Biochemist: Which surface of the target does the binder cover?

Structural biologist: A patch of strands and loops, with a neighbouring helix, on immunity protein 35 of a polymorphic toxin system from Streptosporangiaceae. Every structure and outcome here is computed, with no binding measurements involved.

Biochemist: The target sequence is: MPATPMRAPDESAARHQRLVRLGLEVSRHRPARLIRRPNGQWALTVGTETVYCAGAEGVYAYVTHHGLILSPANDEGILHAATHLAGGFTR

The starting antibody Fv is: VH: QVQLVQSGAEVKKPGSSVKVSCKASGGIYNIYLISWVRQAPGQGLEYLGWIISVLDAAKYNEKFKGRVTITADKSTSTAYMELSSLRSEDTAVYYCARRDVWYYSDSTRMAYWGQGTMVTVSS VL: DVVMTQSPLSLPVTLGQPASISCRSSQSLLGSSGKNDLYWFQQRPGQSPRRLIYKASNRSSGVPDRFSGSGSGTDFTLKISRVEAEDVGVYYCMQRITHPKTFGQGTKLEIK

Folding the sequences together gives this model.
């Protein structure tokens, strides 16, 4: 069993975890791929969209590579962002 | 090429309030964290709180929570710090500092500071 | 609040000589990722602070390699291998492991 961390995960881990959750939700509806950029940044690709998780201090949002803020990266926000990505909102 | 430009110096009487602005330009998108720090003359740095403007999220040092309000105007990329019930001990230079939260590297870019705003509280 | 204690508070140095500044925290700054949430800032006379070192040992962009940070847990050090005239100012350590962020008292570096 993995040991429980003594301290909260860092912001990189928090962003990664939130993208995994979004990817799982989007994947219920259309293909989504989680990739790791050379600089270590995680990105979620869905069709022609690339989505990142941005934020700090426990407050995060899903954003597209064009700068569109899809939603907060919380339970309600995952559903909102996934609806956008699964509904084919392309620009 | 992030820049932070703060409002001008202020002279205030005890018991009044001051509101300092910090306009951010440059950087990637409107997703950044602004911290507020002050420095009394000849003294060290003291942290007041932070805001992430586009997420309407703020957190305060409990020492100041009753007197400090940190807000932001997303449309103008401007953060504000308001300090009420001013005392002579609040005389300080007030700084804003920006951390980009768009790219990876959590540690990483709380590197940009405003020029500072001198607030003098005297009777 | 986490208390950050710097020493010395005043540091006169001869040009070209090394300088070392100590920072001790009242609790461990070691995060779950194995990195220490300890930062060093430099404030030159009449200027705003600038970040020198993040996560204890990483130099910020544009910071000369004569600056280095080390340490883990509760004990940290900023070293300047060869002090130059432009290094005059006050140096602060800061922790971010626990809210609120707190700074050390500052170390004033002066040229003898």

Numbering is sequential along each chain. Binder residues are marked heavy or light; the rest are the target's. Each design is compared with the reference, the best so far.

Heavy Tyr104 lies against Ser12, Gly40 and Gln41. What does heavy Y104L do?

Structural biologist: Predicted affinity is about the same, so the start remains the reference. Leucine only grazes Asn39, suggesting that the ring's contacts are dispensable here.

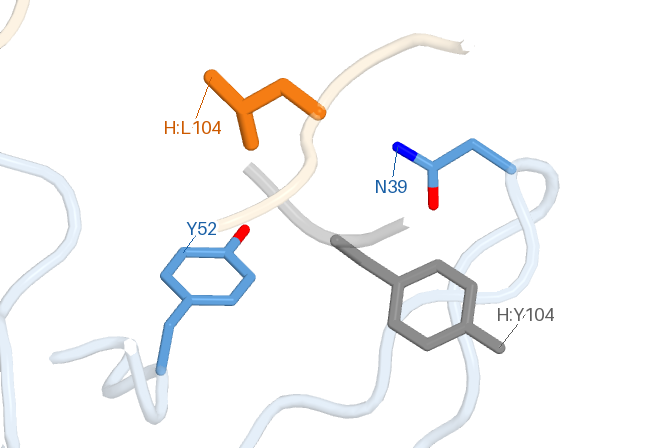
Heavy Y104L near Asn39 and Tyr52, with the old side chain gray, the new one orange and target residues blue. Here and below, any dashes link polar atoms that lie close in one sampled model; the description keeps to bonds found in a majority of the models.

Biochemist: Heavy Ala57 touches Val59. What about heavy A57V?

Structural biologist: Predicted affinity is lower. Valine still meets Val59, and small contact changes elsewhere don't clearly explain the decline.

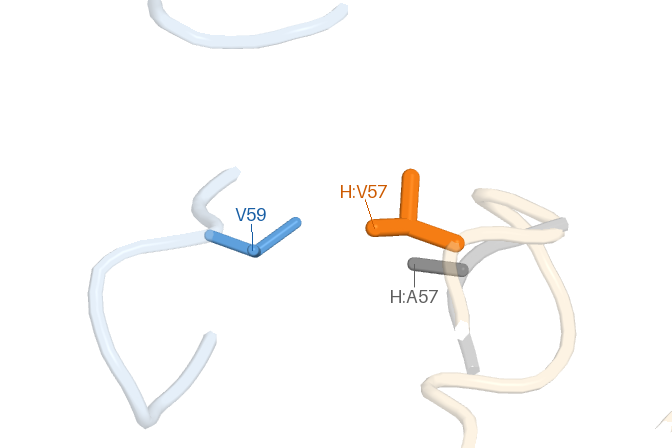
Heavy A57V beside target Val59.

Biochemist: Heavy R99W replaces an arginine that forms a salt bridge with Glu11 but sits near the like-charged Arg15. What follows?

Structural biologist: The modelled interface deteriorates sharply. No reliable pose emerges, but losing the charge pair probably costs more than any relief from repulsion, and the bulky indole may fit poorly.

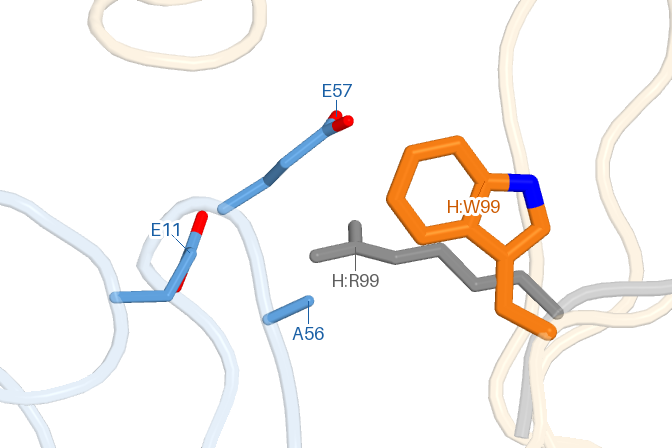
Heavy R99W with target Glu11, Ala56 and Glu57.

Biochemist: Heavy Val101 nestles against Gly55 and Ala56, with a backbone-to-backbone hydrogen bond to Gly55. How does heavy V101F fare?

Structural biologist: Predicted affinity is far lower, and the ring's placement is uncertain. With the backbones so close, there may be no room for it.

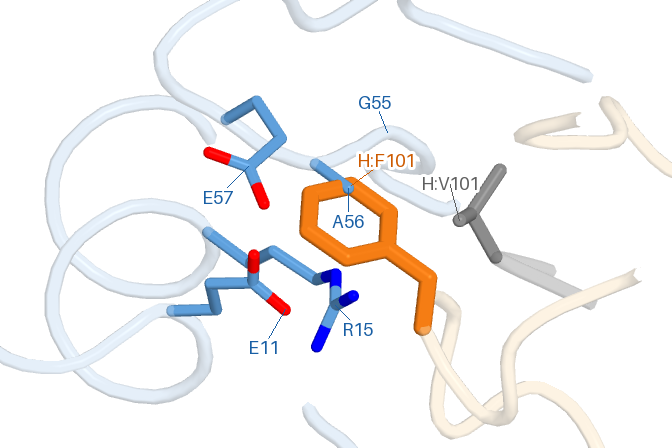
Heavy V101F overlaid on the reference pose, near target Arg15, Gly55 and Ala56.

Biochemist: And heavy Y104S, removing the ring that meets Ser12, Gly40 and Gln41?

Structural biologist: The predicted effect is neutral. Serine brushes Arg15, Gly40 and Gln41, while heavy Tyr103 picks up Asn39. As with leucine, the position appears tolerant.

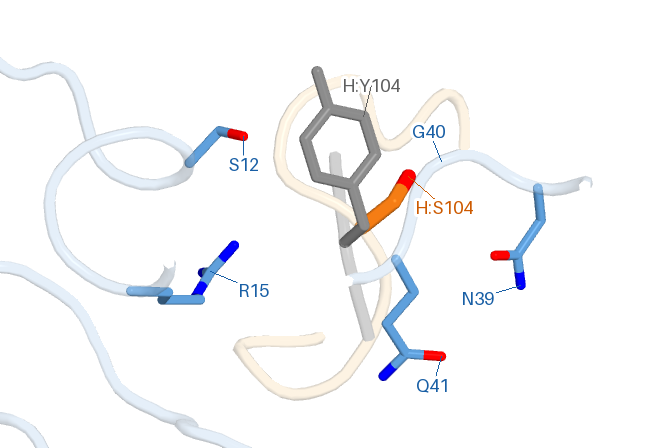
Heavy Y104S with target Ser12, Arg15, Gly40 and Gln41.

Biochemist: Heavy Ser105 only just reaches Arg15. What happens with heavy S105M?

Structural biologist: Predicted affinity hardly moves. Methionine finds no lasting partner, so its hydrophobic surface probably goes unused. Light Arg96 loses its salt bridge to Glu57 without evident cost.

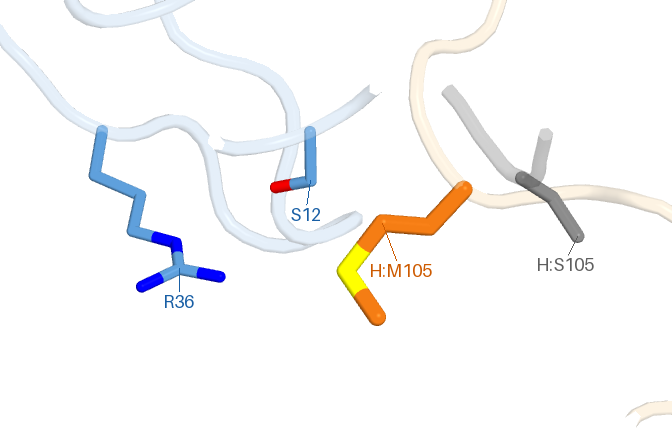
Heavy S105M with target Ser12 and Arg36.

Biochemist: In the reference, light Arg96 pairs with both Glu11 and Glu57. What does light R96S do?

Structural biologist: Predicted affinity decreases steeply, leaving no dependable pose. A short, neutral serine presumably cannot replace a long cation bridging two carboxylates.

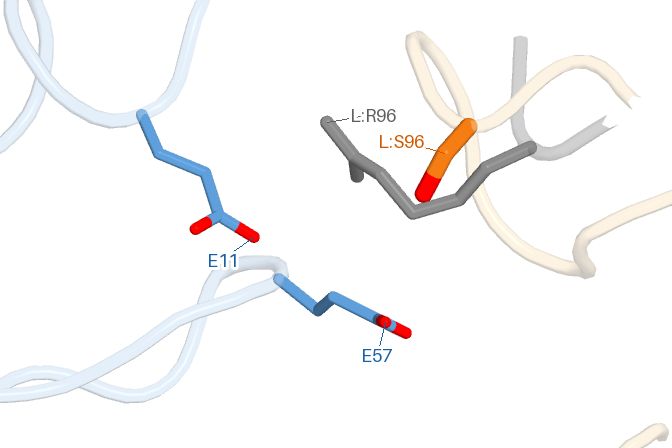
Light R96S with target Glu11 and Glu57.

Biochemist: Heavy V101A trims the side chain resting on Gly55 and Ala56. What is the result?

Structural biologist: A strongly negative predicted effect, with the binding geometry unresolved. Alanine could still make the backbone hydrogen bond, so valine's two methyl groups probably supply needed packing or loop shape.

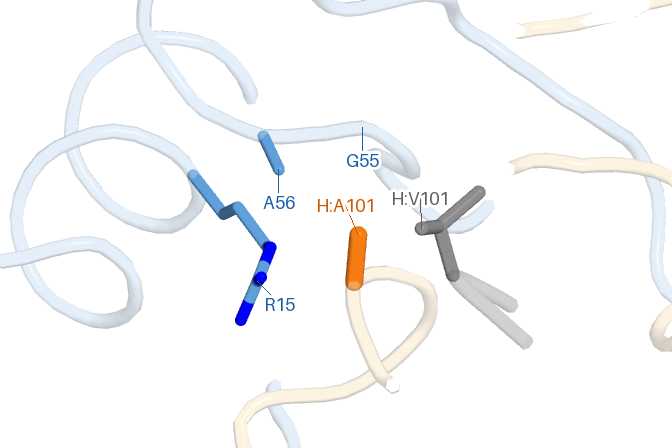
Heavy V101A with target Arg15, Gly55 and Ala56.

Biochemist: Heavy Ile31 contacts Val63 and Ile69. How about heavy I31Y?

Structural biologist: The modelled interface deteriorates. Tyrosine touches Gly67 and Ile69 and hydrogen-bonds to the Gly67 backbone, but leaves Val63. Heavy Tyr29 also loses its Gly67 contact and its bond to the His65 backbone, so the new ring may gain contacts at a neighbour's expense.

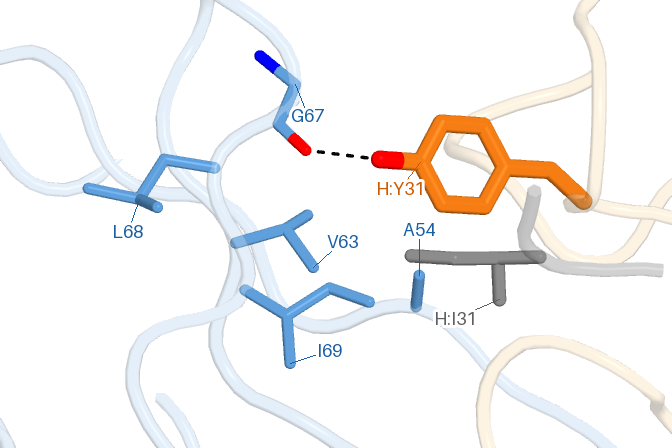
Heavy I31Y with target Val63, Gly67 and Ile69.

Biochemist: Heavy V101T keeps valine's branched shape beside Gly55 and Ala56, swapping a methyl for a hydroxyl. How does it compare?

Structural biologist: Predicted affinity is much lower, and no contacts can be assigned confidently. Shape alone seems insufficient; burying a hydroxyl without a partner would be costly.

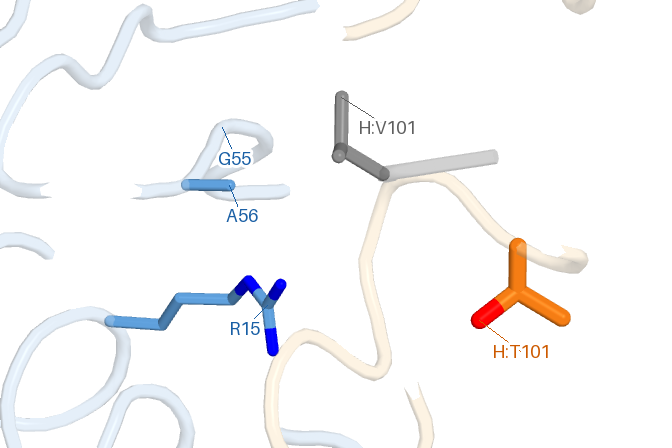
Heavy V101T overlaid on the reference pose, with target Arg15, Gly55 and Ala56.

Biochemist: And heavy V101N, putting an amide at that same Gly55 and Ala56 contact?

Structural biologist: Predicted affinity decreases greatly, again without a trustworthy pose. Together, the substitutions suggest that this spot needs both a nonpolar side chain and roughly valine's size.

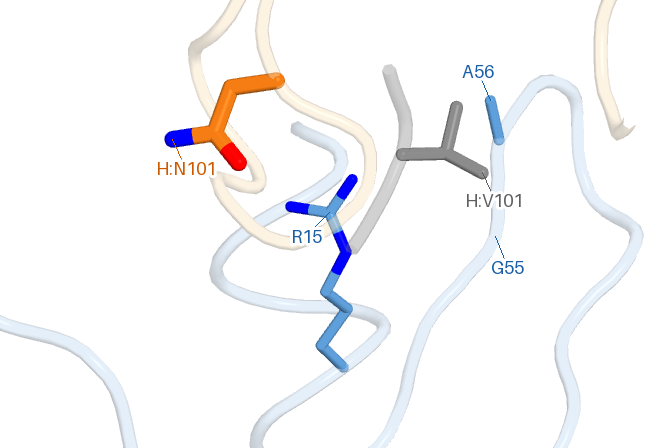
Heavy V101N overlaid on the reference pose, with target Arg15, Gly55 and Ala56.

Biochemist: Heavy Leu55 leans on Val59 and Tyr60. What does the isomer swap heavy L55I give?

Structural biologist: A negative predicted effect. The pose is uncertain, so contacts offer no explanation, though branching nearer the backbone might suit this surface less well.

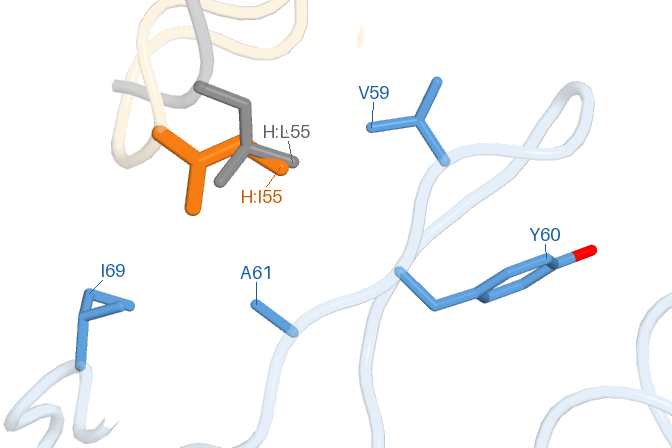
Heavy L55I with target Val59, Tyr60, Ala61 and Ile69.

Biochemist: Heavy Trp102 covers Tyr52 and Val63, and its backbone hydrogen-bonds to Gln41. What about heavy W102G?

Structural biologist: Predicted affinity is higher, and this design becomes the reference. Glycine keeps the Gln41 bond, while heavy Tyr103 gains contacts with Tyr52 and His65. Heavy Arg99 is no longer close to Arg15, although heavy Tyr29 loses its His65 bond. Perhaps the large indole keeps the loop from settling comfortably.

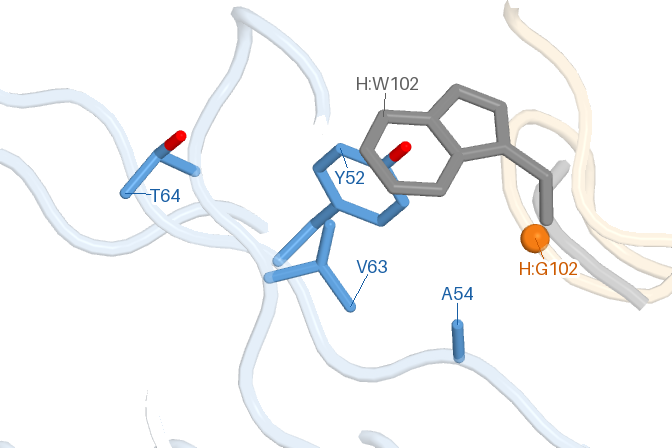
Heavy W102G with target Tyr52, Ala54, Val63 and Thr64.

Biochemist: Heavy Ser53 has no consistent contact with the target. What does adding heavy S53P do?

Structural biologist: Predicted affinity increases, making heavy S53P+W102G the reference. Proline has no stable contact either, but heavy Trp50 and light His99 gain hydrogen bonds to Glu57, and heavy Lys59 gains one to its backbone. Meanwhile, heavy Val101 loses Ala56 and light Arg96 loses Glu11. Proline may act indirectly by restricting its loop's shape.

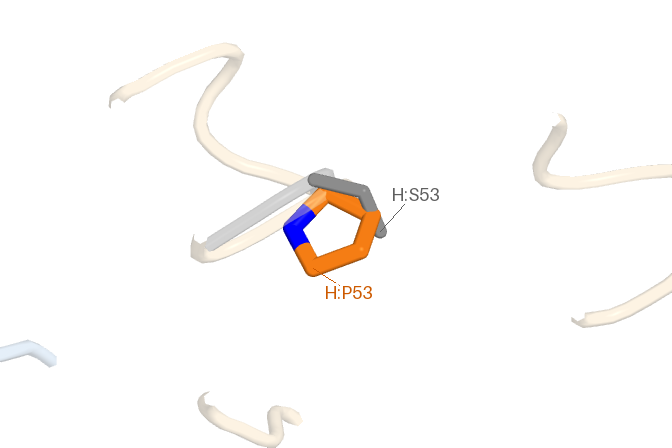
Heavy S53P, with no target residue near enough to draw.

Biochemist: In this reference, heavy Gly102 only skims Arg15, Gln41, Tyr52 and Ala54. How does heavy G102F fare?

Structural biologist: The modelled interface improves, and the mutation is kept. The pose shifts, with phenylalanine against Tyr52 and Val63 and its backbone bonded to Arg15. Heavy Tyr29 regains its hold on His65, His66 and Gly67, while the Glu57 bonds from heavy Trp50 and heavy Lys59 disappear. A single ring may fill space that glycine leaves empty and fit more easily than tryptophan, though the two aromatics are never compared with the proline present.

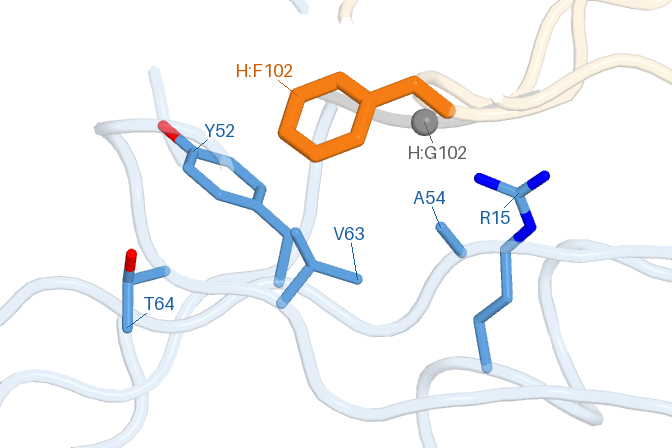
Heavy G102F with target Arg15, Tyr52 and Val63.

Biochemist: Light Thr98 has no regular partner on the target. What comes of light T98E?

Structural biologist: Predicted affinity is essentially unchanged, so threonine stays. Glutamate touches Arg7 without forming a salt bridge, which may be why it adds little.

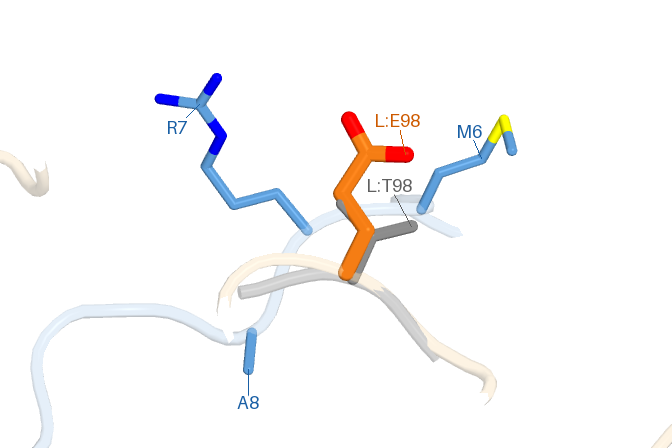
Light T98E with target Met6, Arg7 and Ala8.

Biochemist: Which design is best overall?

Structural biologist: Heavy S53P+W102F, named relative to the start. Its predicted affinity is far higher than the start's, and its interface is confidently modelled.

Its sequence is: VH: QVQLVQSGAEVKKPGSSVKVSCKASGGIYNIYLISWVRQAPGQGLEYLGWIIPVLDAAKYNEKFKGRVTITADKSTSTAYMELSSLRSEDTAVYYCARRDVFYYSDSTRMAYWGQGTMVTVSS VL: DVVMTQSPLSLPVTLGQPASISCRSSQSLLGSSGKNDLYWFQQRPGQSPRRLIYKASNRSSGVPDRFSGSGSGTDFTLKISRVEAEDVGVYYCMQRITHPKTFGQGTKLEIK

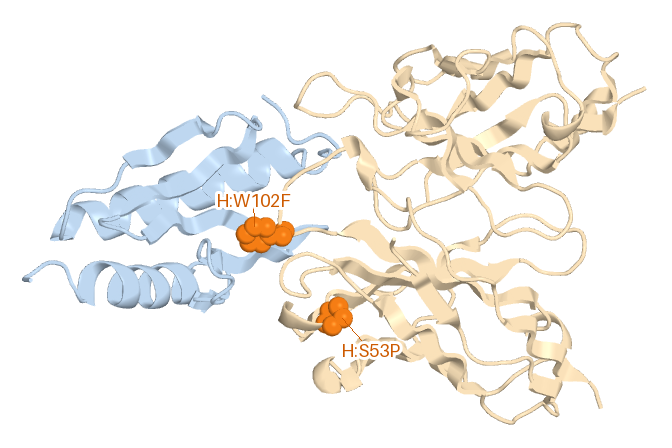
The final complex, with the target pale blue, the binder pale orange and the heavy S53P+W102F side chains as orange spheres.

Biochemist: So what does this target want from a binder?

Structural biologist: The predictions favor positive charges facing its glutamates. Heavy Arg99 pairs with Glu11 and light Arg96 with both Glu11 and Glu57, joined in the final model by heavy Arg109 and light Lys101.

They also favor closely fitted nonpolar side chains: heavy Val101 against Gly55 and Ala56, heavy Phe102 against Tyr52 and Val63, heavy Ile31 on Val63, and heavy Leu55 and small heavy Ala57 around Val59. Heavy Pro53 appears to help indirectly, while heavy positions 104 and 105 and light position 98 tolerate the mutations tried.

They disfavor replacing heavy Arg99 or light Arg96, making heavy Val101 larger, smaller or polar, enlarging heavy Ile31 or heavy Ala57, and moving the branch of heavy Leu55.